Variants of a nanobody designed against a Giardia intestinalis cyclin

Target cyclin: MSLKKVSLVAQQTLGYVAIFAAQVSGELDPMSMYGYFLNLVLRSRCELHIFVYASCVAYNVFCIWTGQLSALHVRRIFLAALSLSYNLLSDTGAEASAWAGVADDSLSETELARLQQWVLSVTGWNIHLLSSDIDRIWASILKGRSISPSAPLSC

Starting nanobody (VHH): DVQLVESGGGLVQAGGSLRLSCAASGFLVSTEVVYWGRQAPGKGREWVSGIFPGGNETAYASSVKGRFTISRDNAKNTLYLQMNNLKPEDTALYYCAKYLVTNDYLPEYWGQGTQVTVSS

Folding the sequences together gives this model.
């Protein structure tokens, strides 16, 4: 087993998003989310700015969706947002077809495609974010807050 | 060789304070995500607090926010948890942890822990 070094900026970014994602799902352990996101980024080799973009897409889903979300739902929404953002921001042909195998779960390519469509539907197809949108949403993700079972996400 | 060694636990009365230490070796606490967790008897592990490298951004579980403070001393390569206004429900084995990154998988590594017992 050989250890790899992860950049300081990547660890900060994934950590902040993990705390945010844990808050959304009501999970008490954001480090489980951190491990999931770290695995996604390492296995997909996507650039960190694409992960930030995807986090902003996921943020909008969580702001709009009023139904209950489990930790699994939140993780899969992030996977869908990441794959959509990658396809939007890079040359996406063959790489997009492998996304179902990136996460360590049993999501098929067909199930991922349905989830991507669901994310698009929920957001009203508003996934083409301006830099100002990204800056504003990212600032909201970075704000610390207490996790409370009754507290809604502030949008 | 990654090593995390916790200390500072003990028996304290409710309302009291303790300061836990986590001495790290094999990596720099200034450059990695390191966090505190706890495990009460017969329960699963619960995340308590984390600190991020570089900017000293901190995060807390709602059950401890306002009472516990995480910090680090980069010169001593040590993570701290200041625990104030302790309650009997804070009784647990407290440990610090991080992910080890490999090509194949991401095991979570944690120290042996230090026992905190809060008497009612």
């Amino acid at each position: 087993m050989s250890l790899k070094k992860v950049s300081l900026v990547a660890q900060q970014t994934l950590g902040y998003v993990a705390i945010f994602a844990a808050q959304v799902s009501g999970e008490l352990d954001p480090m489980s989310m951190y491990g999931y996101f770290l695995n996604l980024v390492l296995r997909s080799r996507c650039e960190l700015h694409i992960f930030v973009y995807a986090s902003c897409v996921a943020y909008n889903v969580f702001c709009i969706w009023t139904g209950q979300l489990s930790a699994l739902h939140v993780r899969r929404i992030f996977l869908a947002a990441l794959s959509l953002s990658y396809n939007l921001l890079s040359d996406t042909g063959a790489e997009a077809s492998a996304w179902a195998g990136v996460a360590d779960d049993s999501l098929s390519e067909t199930e991922l495609a349905r989830l991507q469509q669901w994310v698009l539907s929920v957001t009203g197809w508003n996934i083409h974010l301006l830099s100002s949108d990204i800056d504003r949403i990212w600032a909201s993700i970075l704000k610390g807050r207490s996790i409370s079972p009754s507290a809604p996400l502030s949008c | 060789d990654v090593q995390l060694v916790e200390s500072g636990g003990g028996l304290v009365q409710a309302g009291g304070s303790l300061r836990l230490s986590c001495a790290a070796s094999g990596f720099l606490v200034s450059t990695e995500v390191v966090y505190w967790g706890r495990q009460a008897p017969g329960k699963g592990r619960e995340w308590v607090s984390g600190i991020f490298p570089g900017g000293n951004e901190t995060a807390y579980a709602s059950s401890v926010k306002g009472r516990f403070t995480i910090s680090r001393d980069n010169a001593k390569n040590t993570l701290y948890l200041q625990m104030n206004n302790l309650k009997p429900e804070d009784t647990a084995l407290y440990y610090c942890a991080k992910y080890l990154v490999t090509n194949d998988y991401l095991p979570e590594y944690w120290g042996q822990g230090t026992q905190v017992t809060v008497s009612s």

The site comprised two helical stretches of the cyclin, the loop leading into the second, and the N-terminal tail. In the starting model, the nanobody's CDR1 met target Q11, M31 and Y34, while CDR2 lay along target L8, Q12, G15, Y16 and I19. Framework residue W47 rested against target D29 and P30, and CDR3 reached both the tail and the target helix from M31 to N39. Residues are numbered sequentially along each chain, not by an antibody scheme. All structures and binding outcomes here are predictions, with no experimental measurements behind them.

The first candidate, P53L, was a poorer predicted binder than the starting design. The CDR2 proline had touched target L8 and formed a backbone hydrogen bond to target Q12. With leucine the nanobody could not be placed reliably, so its new contacts were unknown. The rigid proline ring may have held the loop in a shape that suited the helix, and it was retained.

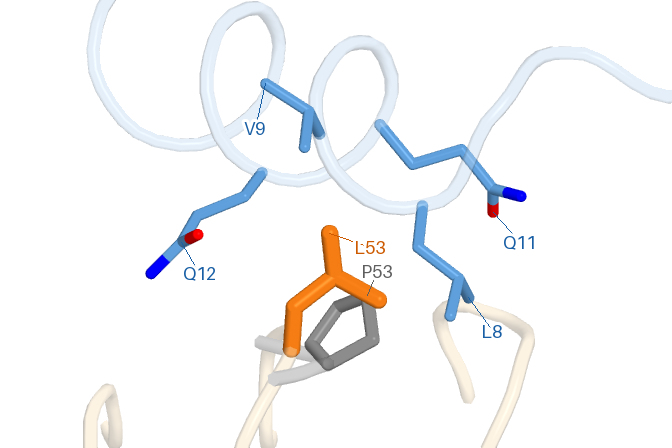
P53L is shown near target L8, Q11 and Q12, with the old side chain in gray, the new one in orange and target residues in blue. These views use one predicted model apiece and draw its polar contacts as dashes; the text counts only contacts that most of the models share.

N103D, in CDR3, gave a better predicted binder. Asparagine had lain against target K4 and hydrogen-bonded to it; aspartate kept the contact and formed a salt bridge. The two side chains are nearly the same size, so the gain probably came from placing a negative charge beside the lysine. This candidate became the best design so far.

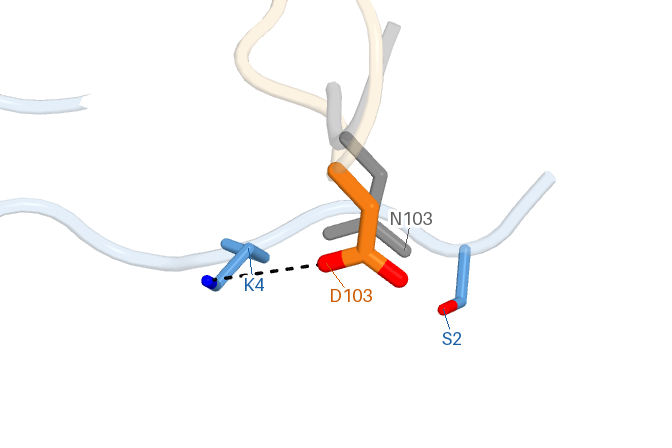
N103D is shown with target S2 and K4.

Adding Y99N to that design produced a far poorer predicted binder. The CDR3 tyrosine had hydrogen-bonded to the backbone of target M31 while covering target Y34 and G35. No dependable complex emerged for asparagine, which was probably too short to reach that backbone or replace the broad surface of the ring. The swap was dropped.

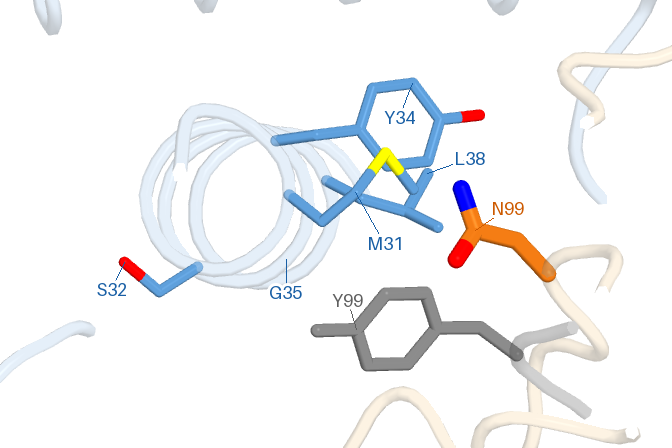
Y99N is shown with target M31, Y34, G35 and L38.

With Y105N, predicted binding was about the same. This CDR3 tyrosine had leaned on target M1, whereas asparagine found no consistent partner, and the neighbouring binder residue L106 lost contact with target L42. Neither contact appeared to contribute much. The N103D design remained the best so far.

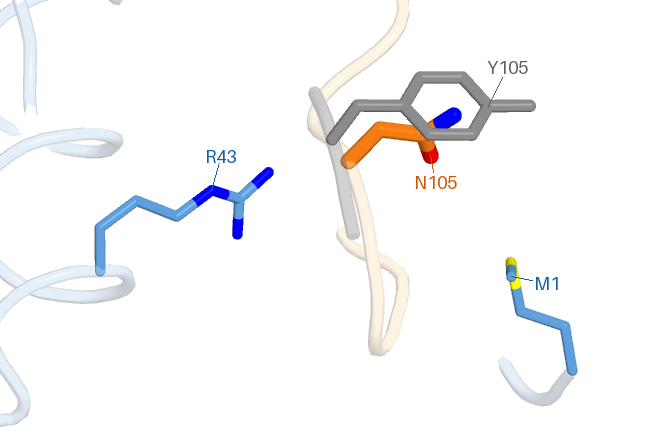
Y105N is shown with target M1 and R43.

The V101T candidate was a much poorer predicted binder and was set aside. The CDR3 valine had paired its backbone with that of target K4 and nestled among target K4, V6 and L42. Threonine has a similar shape but replaces a methyl group with a hydroxyl. Its placement was uncertain, though burying a polar group in these largely nonpolar surroundings would plausibly be costly.

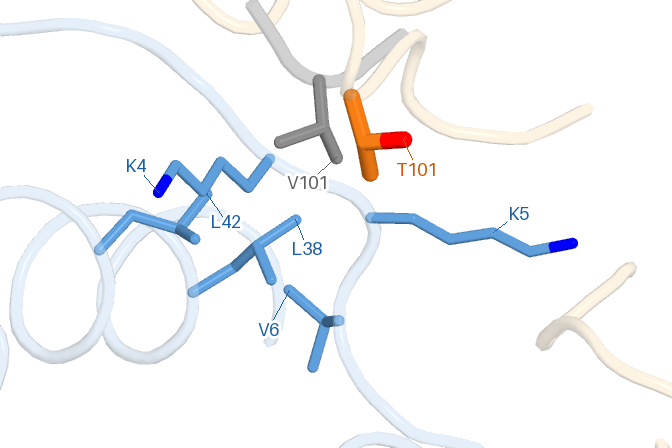
V101T is shown with target K4, V6, L38 and L42.

T31S, in CDR1, made neither a better nor a poorer predicted binder and was not carried forward. Both residues formed a backbone hydrogen bond to target Q11. That bond did not need the threonine methyl group, which may explain why its removal mattered so little.

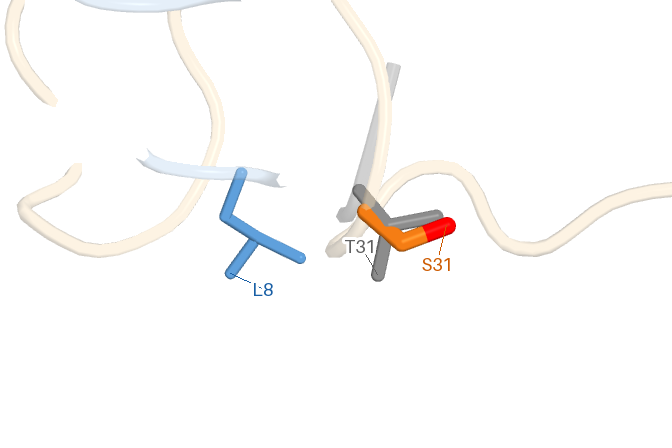
T31S is shown with target L8.

The CDR2 swap E57D also left predicted binding essentially unchanged. Glutamate had contacted target Y16 and formed a salt bridge with target R145. The shorter aspartate lost the bridge but stayed against Y16 and hydrogen-bonded to it. Elsewhere, binder P53 gained contact with target Q12, and binder L106 parted from target L42. These changes may have balanced out, and glutamate was kept.

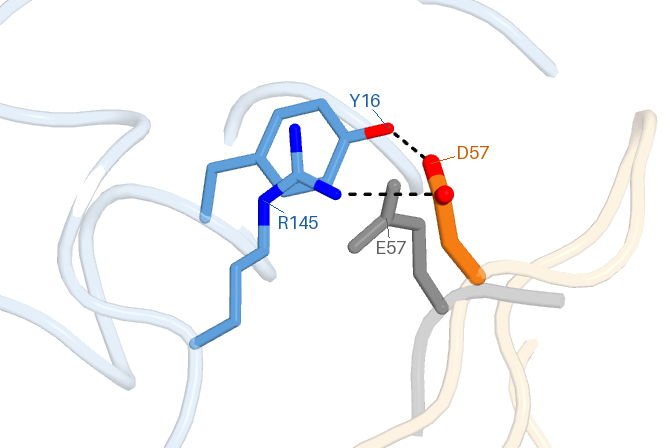
E57D is shown with target Y16 and R145.

G54M yielded a predicted binder on a par with the best design so far. The CDR2 glycine had only grazed target L8 and Q12, while methionine lay across target L8, V9 and Q12 and made a backbone hydrogen bond to Q12. Binder T31 also reached target L8, but binder P53 lost its bond to target Q12 and binder L106 its contact with target L42. The added surface brought no evident net benefit, and the swap was not adopted.

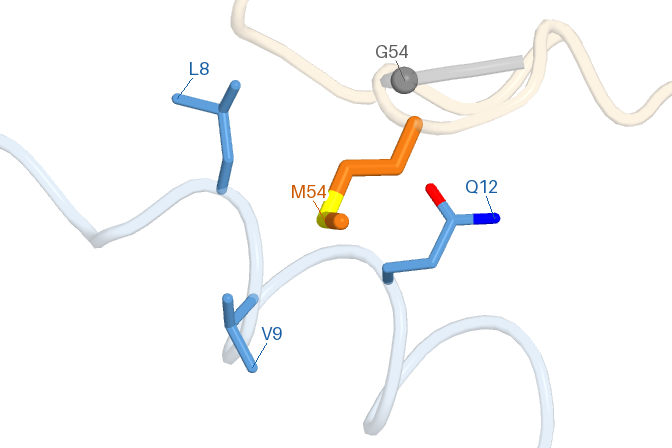
G54M is shown with target L8, V9 and Q12.

E32Y, in CDR1, resulted in a far poorer predicted binder. Glutamate had rested against target Q11, and the tyrosine variant gave no trustworthy arrangement to compare. A bulky ring may not have fitted there, although the modest original contact did not explain so large a loss. Glutamate stayed.

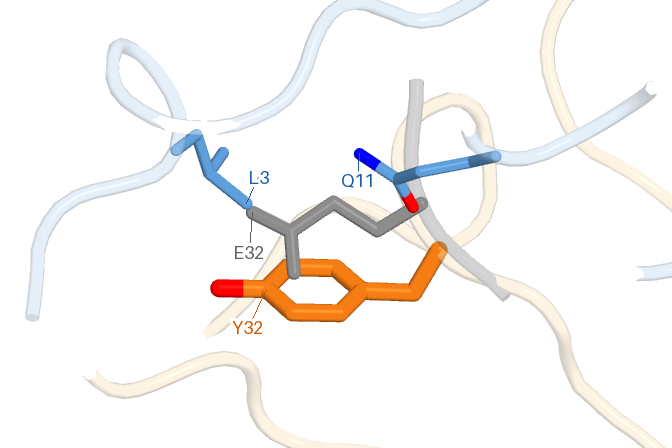
E32Y is shown with target L3 and Q11.

The candidate carrying F52H was a much poorer predicted binder and was discarded. The CDR2 phenylalanine had covered target G15, I19 and M31, a nonpolar patch where glycine leaves the helix surface open. The histidine variant could not be positioned with confidence. Its polar ring was probably a poor match for that patch.

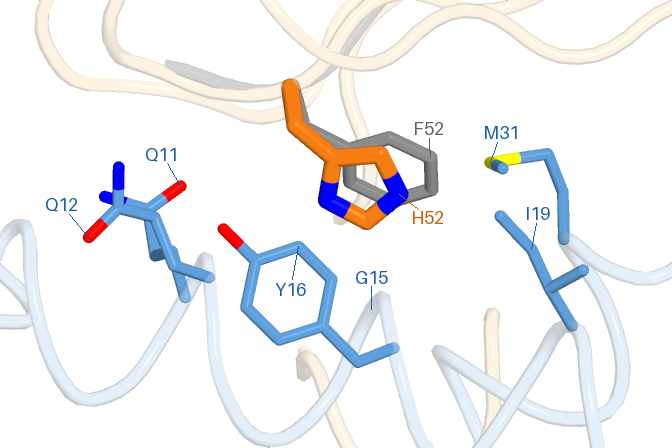
F52H is shown overlaid on the earlier design's pose, with target G15, Y16, I19 and M31.

L106A, in CDR3, made a far better predicted binder. Leucine had contacted target L38, N39 and L42. Alanine still touched L38 and gained a backbone hydrogen bond to N39, while binder Y105 lost contact with target M1. The smaller side chain may have let the loop settle closer to the helix, where the new bond could form. N103D+L106A became the best design so far.

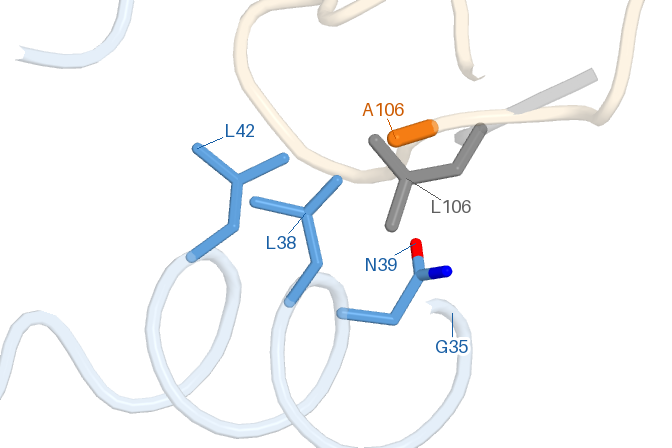
L106A is shown with target G35, L38, N39 and L42.

On this background, E57L was a comparable predicted binder. Glutamate had touched target Y16 and R145, forming a salt bridge with the latter. Leucine instead lay against target Y16 and I19, and binder P53 gained contact with target Q11. Nonpolar contact apparently made up for the lost charge pair, but the swap was not kept.

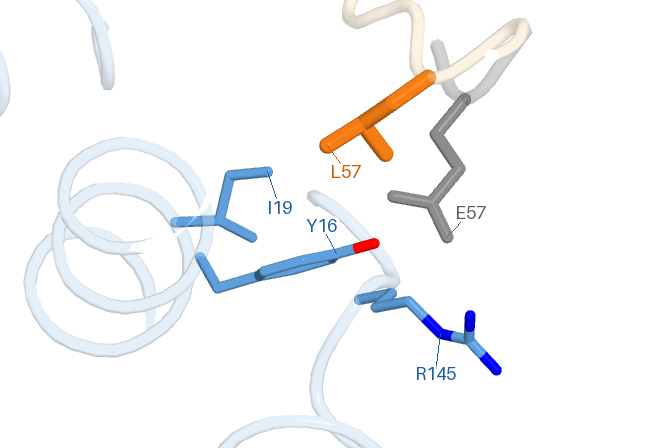
E57L is shown with target Y16, I19 and R145.

E32H gave a poorer predicted binder and was rejected. Histidine only brushed target Q11, against which glutamate had rested, and the backbone hydrogen bond between binder V101 and target K4 disappeared. Together with E32Y, this suggested that rings suited the position badly, perhaps because they disturbed the way CDR3 met the target's tail.

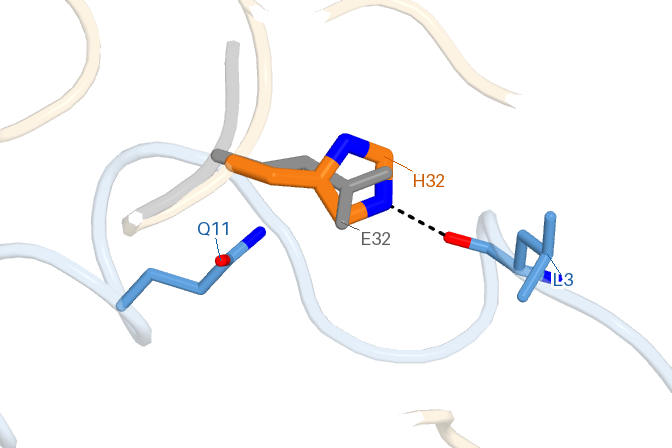
E32H is shown with target L3 and Q11.

With F52L, the nanobody was a better predicted binder. Phenylalanine had contacted target G15, I19 and M31, whereas leucine sat against target G15 and Y16. Binder V33 gained contact with target Q11 as binder T31 lost its backbone hydrogen bond to that residue. Given the histidine result, the position seemed to need nonpolar character more than an aromatic ring. F52L+N103D+L106A became the best design so far.

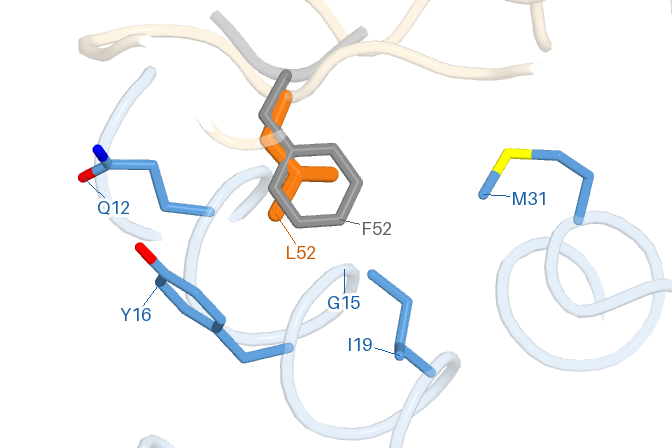
F52L is shown with target G15, Y16, I19 and M31.

E57L was then tried on this design and produced a far poorer predicted binder. The glutamate's contact here had been its salt bridge with target R145, and no reliable complex was obtained with leucine. The same swap had been neutral in a design differing only at binder position 52. The bridge may therefore have mattered more once the phenylalanine was gone, and glutamate was retained.

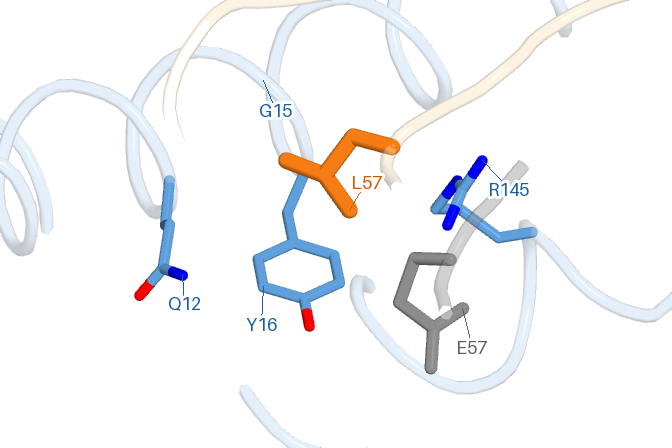
E57L is shown with target Q12, G15, Y16 and R145.

Y99L was a much poorer predicted binder than the best design so far and was dropped. Tyrosine had bonded to the backbone of target M31 and lain over target Y34, G35 and L38; where leucine would sit was unresolved. Since neither polar asparagine nor nonpolar leucine could substitute, the site probably favored tyrosine's combination of a flat ring and a far-reaching hydroxyl.

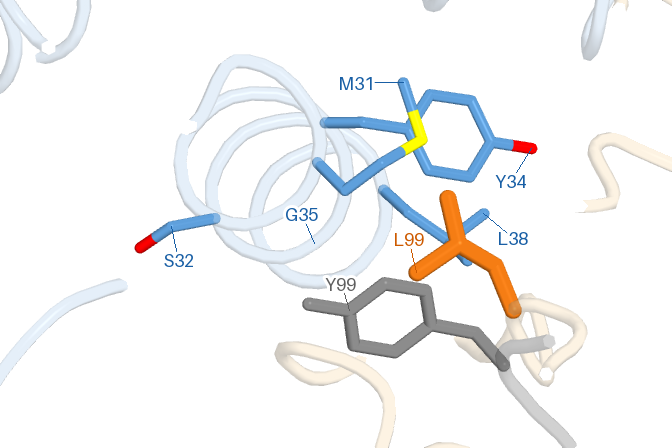
Y99L is shown overlaid on the earlier design's pose, with target M31, Y34, G35 and L38.

Predicted binding held steady with V33T, in CDR1. Valine had contacted target Q11, M31 and Y34. Threonine kept the backbone hydrogen bond to Q11 and the contact with Y34, and added hydrogen bonds to both. Around target Q11, binder T31 regained its backbone bond, binder P53 gained contact and binder E32 lost it. Having partners for the hydroxyl may explain why threonine was tolerated here, unlike at binder position 101. The swap was not carried forward.

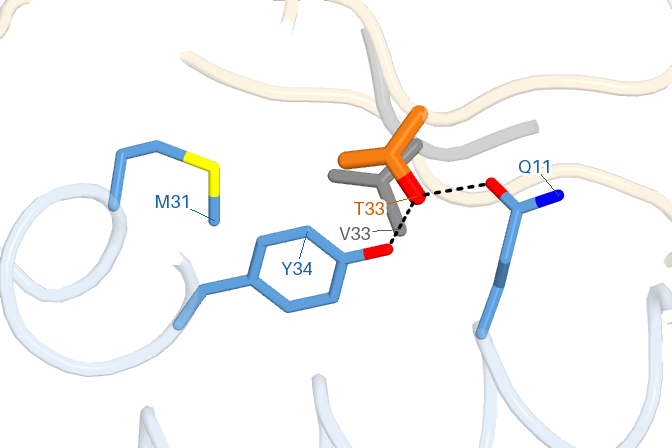
V33T is shown with target Q11, M31 and Y34.

D104P, in CDR3, led to a far poorer predicted binder and was not kept. Aspartate had made only glancing contact with target L42 and R43, and the proline variant had no well-defined placement. Lost contacts did not explain the result. Proline restricts the backbone and removes an amide hydrogen, so it may have distorted the loop.

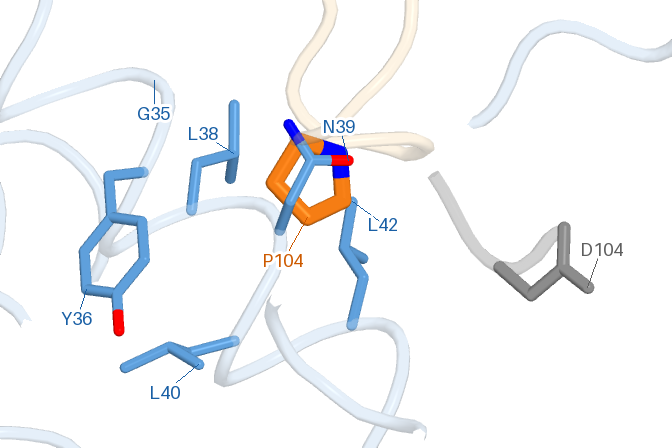
D104P is shown overlaid on the earlier design's pose, with target L38, N39 and L42.

The best design overall was F52L+N103D+L106A, a far better predicted binder than the start, with a confidently modelled interface.

Its sequence was: DVQLVESGGGLVQAGGSLRLSCAASGFLVSTEVVYWGRQAPGKGREWVSGILPGGNETAYASSVKGRFTISRDNAKNTLYLQMNNLKPEDTALYYCAKYLVTDDYAPEYWGQGTQVTVSS

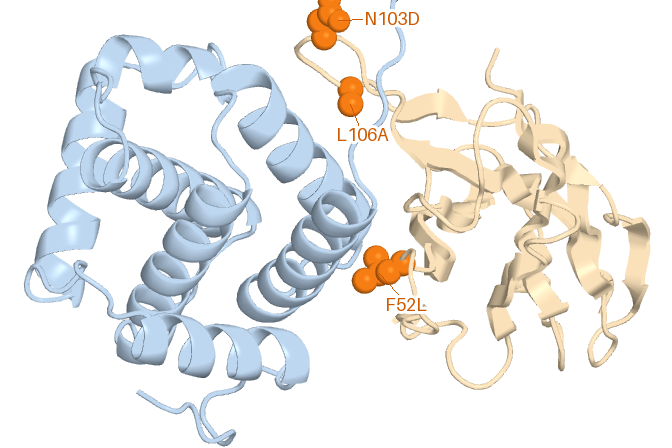
The whole final complex is shown with the target in pale blue, the binder in pale orange and the side chains changed by F52L+N103D+L106A as orange spheres.

Against this cyclin, the predictions favored a CDR3 that engaged both the tail and the second helix. Its preferred residues were tyrosine at 99 to reach the backbone of target M31, nonpolar valine at 101 beside target V6 and L42, an acidic residue at 103 facing target K4, and a small one at 106 beside target L38 and N39. In CDR2 they favored leucine at 52 over target G15 and Y16, proline at 53 by target L8 and Q12, and glutamate at 57 opposite target R145, particularly alongside binder L52. In CDR1, glutamate at 32 and valine or threonine at 33 suited the surface around target Q11. Binder Y35 and W47 contacted target M31 but were never varied, while the swaps at binder positions 31, 54 and 105 made little difference. The predictions argued against giving the binder a ring at 32, a polar side chain at 52 or 101, leucine at 53, a shorter residue at 99, or proline at 104.